# Exploring a minibinder for an SMP-30/Gluconolactonase/LRE-like protein

The target is an SMP-30/Gluconolactonase/LRE-like region domain-containing protein from Pseudomonadota.

Target sequence: MKVENVLNADNYLGETPVWSPSEQTLLWVNCEQPAELIRWHPASGKVDRWPMPKRIGGFVLAGNGKALVVLSDGVYDFDLTSAELTLRAASPLDPIIPLHECVTDRQGRLWVGGFDHNFFTDRGSSQAIYFRLDGDKLTPVIEGITVANGLAFSPDGRTIYAGDSPRRRVDQWDLDPADGSVSNRRPFVTFADDDPGHIDGATVDAEGGYWIAAVGAAEVRRYTPDGKLDRTIELPFSNPTKPAFGGPDMKTLYITSTRMAINVDHPGYGANGPLYACSPGETGVADTLYSES

Starting binder: KEWTPEFKKEVDELALELHKYARDKIRELVEQDPTSEEALELLDELIEEFKKAMKEKGVPEEIAKQYEKLFIDTIGYIYILKVFKHDR

All structures and changes in binding here are computed predictions, not measurements.

## 1. T74F

Problem: T74, in the binder's third helix, rests against target A261. What happens with a bulky phenylalanine there?

Solution: The variant scores far below the starting binder, which remains the working design. The model cannot place it reliably, perhaps because the ring needs more room than this spot offers.

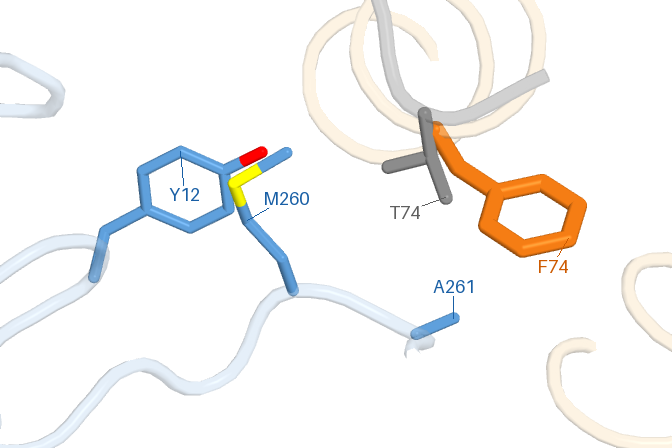
T74F near target Y12, M260 and A261, with the old side chain gray, the new one orange and target residues blue. In every panel, a dashed line is a polar contact in that particular model; a bond that most other predictions lack is treated as absent in the text.

## 2. K20N

Problem: In the binder's first helix, K20 lies against target V264. How does the shorter, neutral asparagine compare?

Solution: The calculation strongly disfavors it and finds no dependable binding arrangement. Lysine's long hydrocarbon stem probably gives valine a nonpolar partner that asparagine cannot supply.

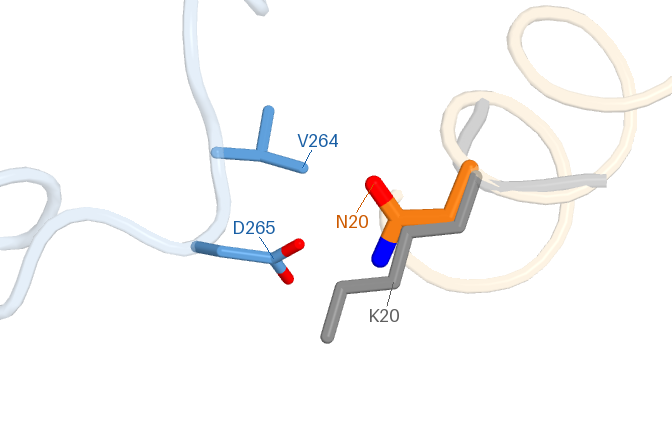
K20N laid onto the earlier design's pose, beside target V264 and D265.

## 3. L16Q

Problem: Binder L16, also in the first helix, touches target V264 and Y269. What does polar glutamine do here?

Solution: It is predicted to impair binding greatly, and the binder's placement becomes uncertain. An amide is probably a poor match for this hydrophobic patch.

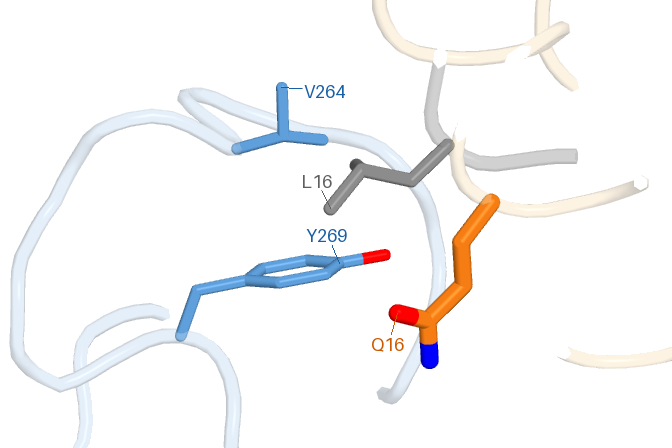
L16Q with target V264 and Y269.

## 4. R88F

Problem: The binder's last residue, R88, forms a salt bridge with target D193 but sits near the like-charged target R168. How does uncharged phenylalanine shift the balance?

Solution: The modelled interaction gets weaker. F88 settles against target R167, while binder H86 stops packing there. Losing the salt bridge may cost more than relieving the repulsion gains.

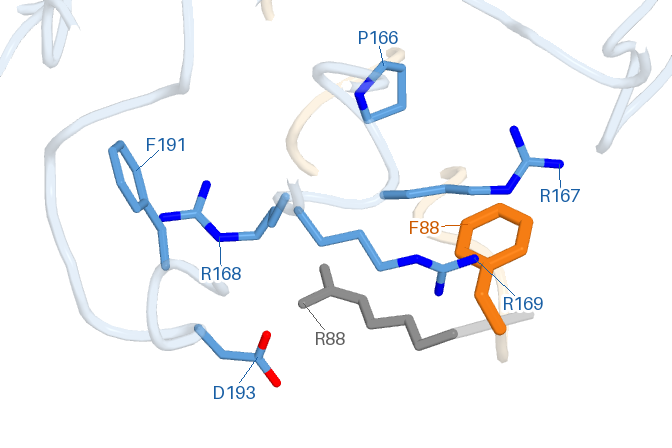
R88F among target residues including R167, R168 and D193.

## 5. Y79V

Problem: Y79, in the binder's third helix, leans on target F119. What follows from shrinking it to valine?

Solution: By the model, this variant is less likely to bind, and it has no well-defined position on the target. Valine is hydrophobic but may be too short to reach the aromatic surface.

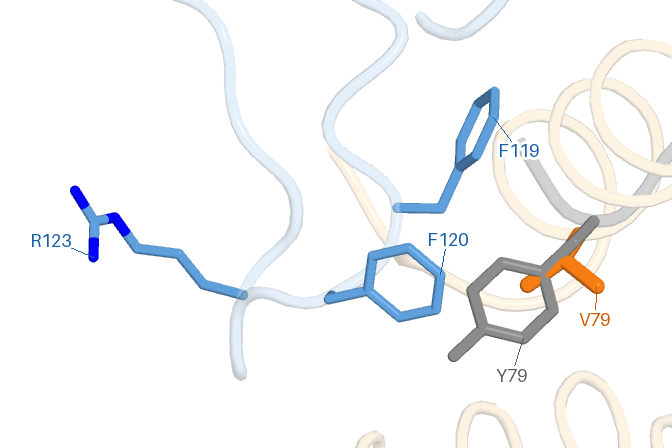
Y79V with target F119, F120 and R123.

## 6. K20I

Problem: Binder K20 meets a hydrophobic partner in target V264. How does fully nonpolar isoleucine fare in its place?

Solution: It scores below the working design. I20 still touches V264, but binder L16 no longer does. Nonpolar contact may explain why it costs less than asparagine, while its branched shape or missing charge may leave it behind lysine.

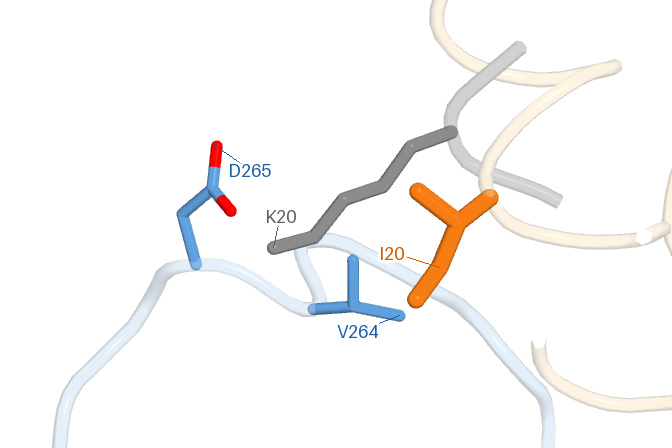
K20I next to target V264 and D265.

## 7. L16D

Problem: What if binder L16, against target V264 and Y269, becomes a small, negatively charged aspartate?

Solution: The mutation is disfavored by the calculation, with no trustworthy bound structure. As with glutamine, lost hydrophobic packing is the likely cause. The contacts do not explain why aspartate costs less.

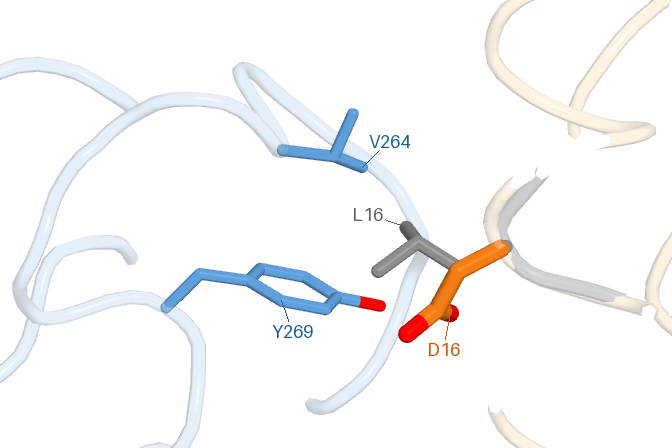
L16D overlaid on the earlier design's pose, with target V264 and Y269.

## 8. K20E

Problem: Glutamate reverses the charge of binder K20, which touches target V264. Which way does the prediction move?

Solution: The modelled interaction gets much weaker, and no clear placement emerges. Repulsion from nearby target D265 may compound poorer packing. Together, the variants here suggest that both lysine's stem and its charge are useful.

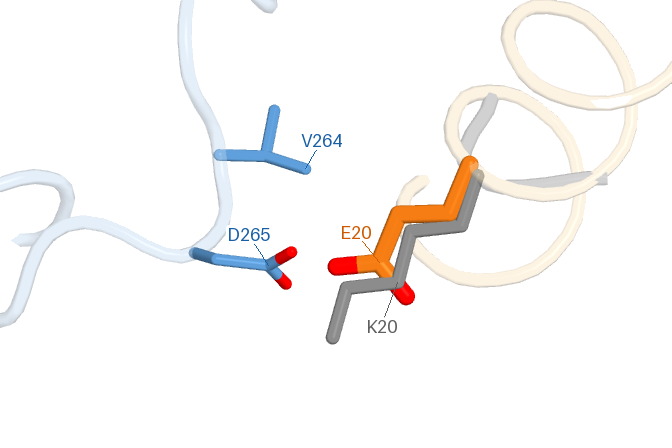
K20E superimposed on the earlier design's pose, near target V264 and D265.

## 9. K69E

Problem: K69, in the binder's third helix, makes a salt bridge with target E32. What does a charge reversal do here?

Solution: It is predicted to improve binding, and K69E joins the working design. E69 has no persistent target contact. Elsewhere, binder T74 gains a hydrogen bond to target Y12, and binder F84 loses its packing against target R123. The helix may settle differently, though the contacts do not fully explain why giving up a salt bridge helps.

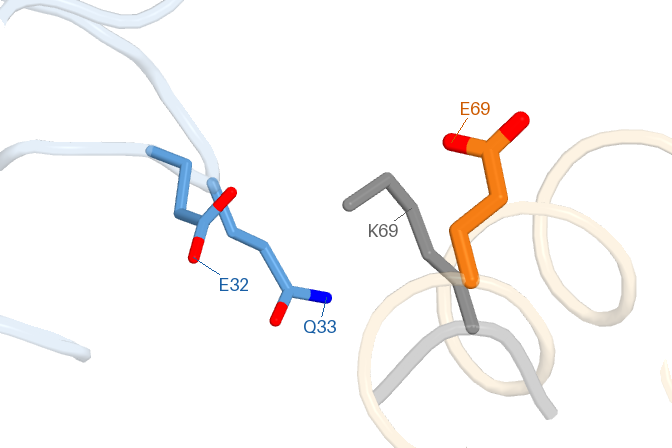
K69E with target E32 and Q33.

## 10. L16F

Problem: Phenylalanine keeps binder position 16 hydrophobic but enlarges it. How does it suit leucine's partners, target V264 and Y269?

Solution: The variant scores below the working design, so leucine stays. F16 touches Y269 but not V264. Alongside the polar replacements, this suggests that shape matters as well as hydrophobicity.

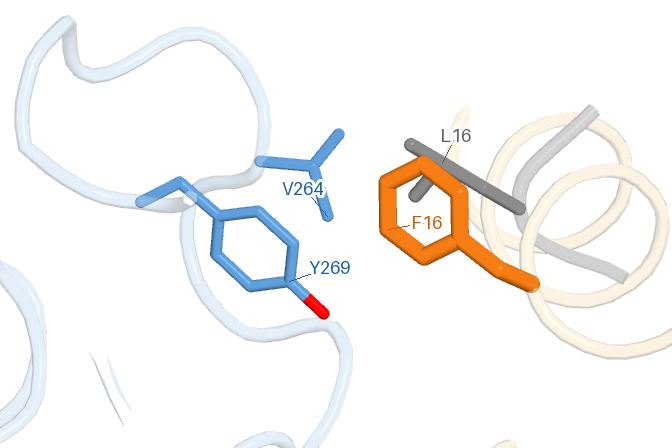
L16F beside target V264 and Y269.

## 11. I75E

Problem: I75, in the binder's third helix, only grazes target F120. What is the effect of glutamate here?

Solution: Binding becomes far less likely, by the model, which cannot settle on a docked arrangement. Isoleucine may support the binder's own packing, or a charge may be unwelcome so near F120.

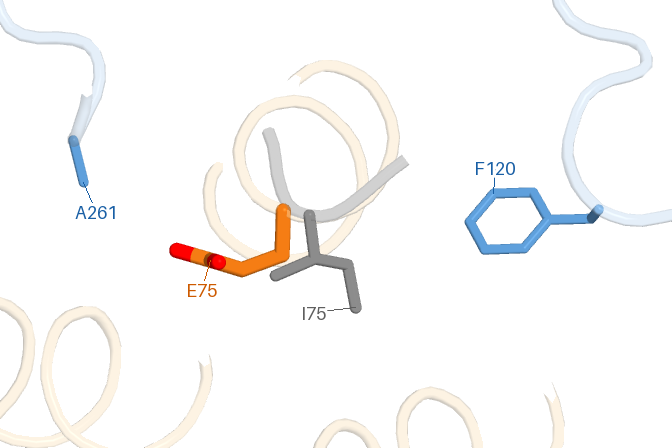
I75E with target F120 and A261.

## 12. S36N

Problem: S36, in the binder's second helix, lightly brushes target loop residues F120, T121 and D122. What changes with the longer asparagine?

Solution: The modelled interaction gets much stronger, and the working design now carries S36N/K69E. N36 rests against T121 and hydrogen-bonds to the backbone and side chain of D122. Its amide probably reaches polar groups that serine cannot. That appears to outweigh the packing lost between binder Y77 and target M260, and between binder F84 and target G124.

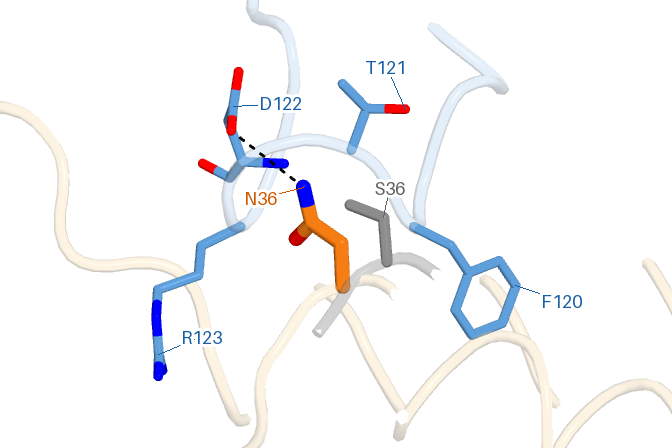
S36N alongside target F120, T121, D122 and R123.

## 13. L70Y

Problem: L70, in the binder's third helix, nestles against target Y12, E32 and Q33. How does tyrosine, with its ring and hydroxyl, suit this mixed surface?

Solution: It is heavily disfavored by the calculation, leaving the binding geometry unresolved. The longer, more rigid side chain may not fit leucine's space.

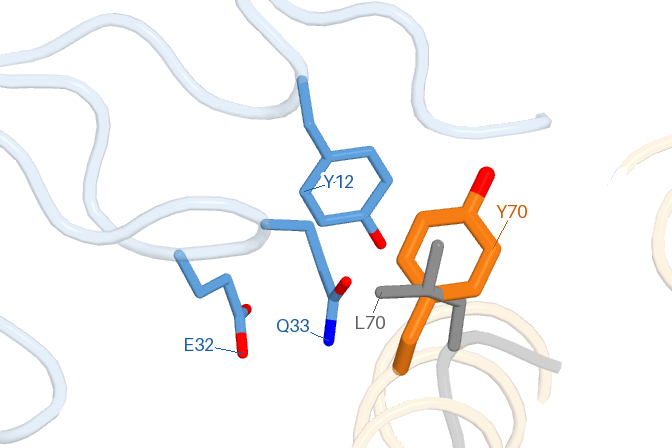
L70Y with target Y12, E32 and Q33.

## 14. I80M

Problem: Farther along that helix, binder I80 contacts target F119, R123, G124 and P166. What happens with flexible methionine?

Solution: The variant scores far below the working design. M80 keeps F119 and reaches target T146 but leaves its other partners, and binder Y77 loses contact with F119. Isoleucine's compact, branched shape seems to fill this site better.

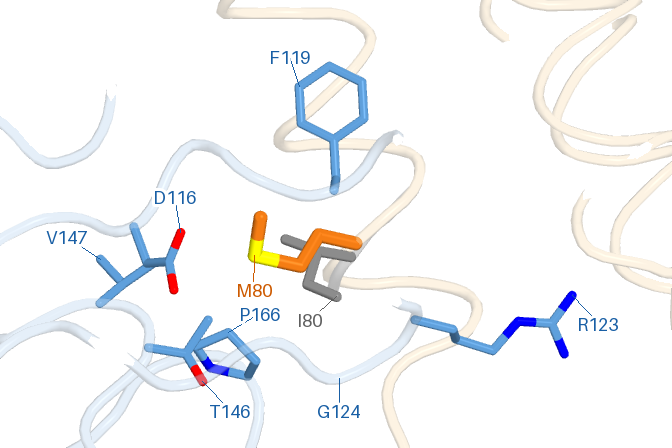
I80M among target residues including F119, R123, G124, T146 and P166.

## 15. Y77F

Problem: Y77, in the binder's third helix, sits against target F115, F119, V147 and I262. What does removing just its hydroxyl do?

Solution: The mutation is predicted to impair binding severely. F77 retains F115, V147 and I262 but loses F119. The hydroxyl may help position the ring, though this contact change hardly accounts for so large an effect.

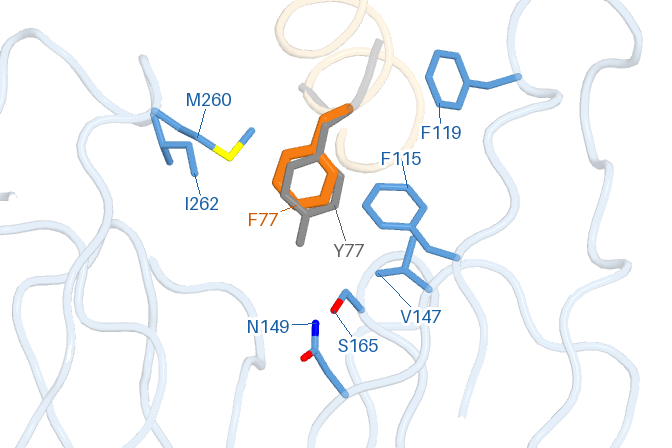
Y77F with target residues including F115, F119, V147 and I262.

## 16. K25E

Problem: K25, in the binder's first helix, makes no consistent contact with the target. Does reversing its charge matter?

Solution: The calculation strongly disfavors the variant and gives it no reliable placement, so lysine stays. Target contacts offer no explanation; the mutation may upset charge pairing within the binder.

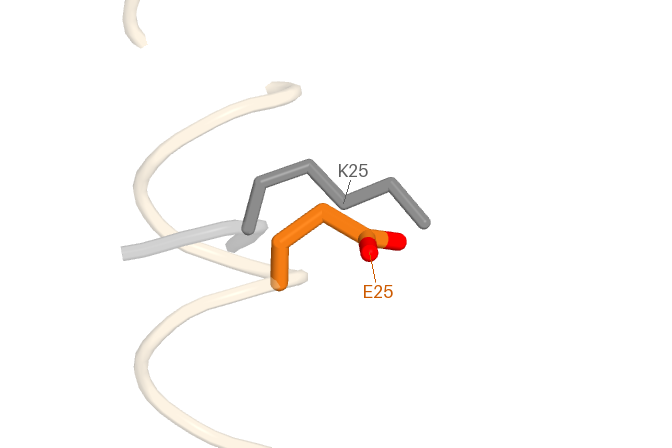
K25E, with no target residue close enough to be drawn.

## What this target wants from a binder

The best design overall is S36N/K69E, which scores far above the start and has a confidently predicted interface.

Final binder: KEWTPEFKKEVDELALELHKYARDKIRELVEQDPTNEEALELLDELIEEFKKAMKEKGVPEEIAKQYEELFIDTIGYIYILKVFKHDR

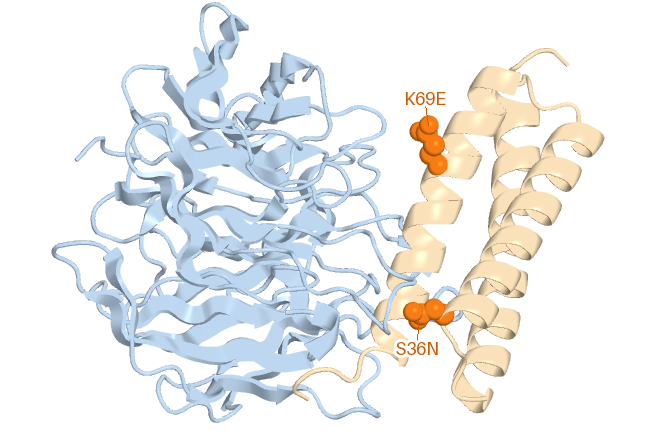
The whole final complex, with the target pale blue, the binder pale orange and the side chains changed by S36N/K69E as orange spheres.

The predictions favor a closely fitted, largely hydrophobic face on the binder's third helix. It has leucine at 70 and a small threonine at 74 by target Y12, tyrosine at 77 and branched isoleucine at 80 around target F119, and a large aromatic at 79. On the first helix, they favor leucine at 16 and long, positive lysine at 20 against target V264. Binder L40 and L43 also cover target F120, and binder R23 pairs with target D265, although no variant tests them.

At the polar contacts, the calculation prefers binder N36 for hydrogen bonding to target D122, and binder R88 for its salt bridge to target D193. It also prefers glutamate to lysine at binder position 69, probably for an indirect reason.

The predictions argue against aromatic bulk at binder positions 16, 70 and 74, polar residues at 16, and negative charge at 20, 25 and 75. Even conservative swaps such as Y77F and I80M are strongly disfavored, so side chains in the middle of this interface appear to need a close match in shape as well as chemistry.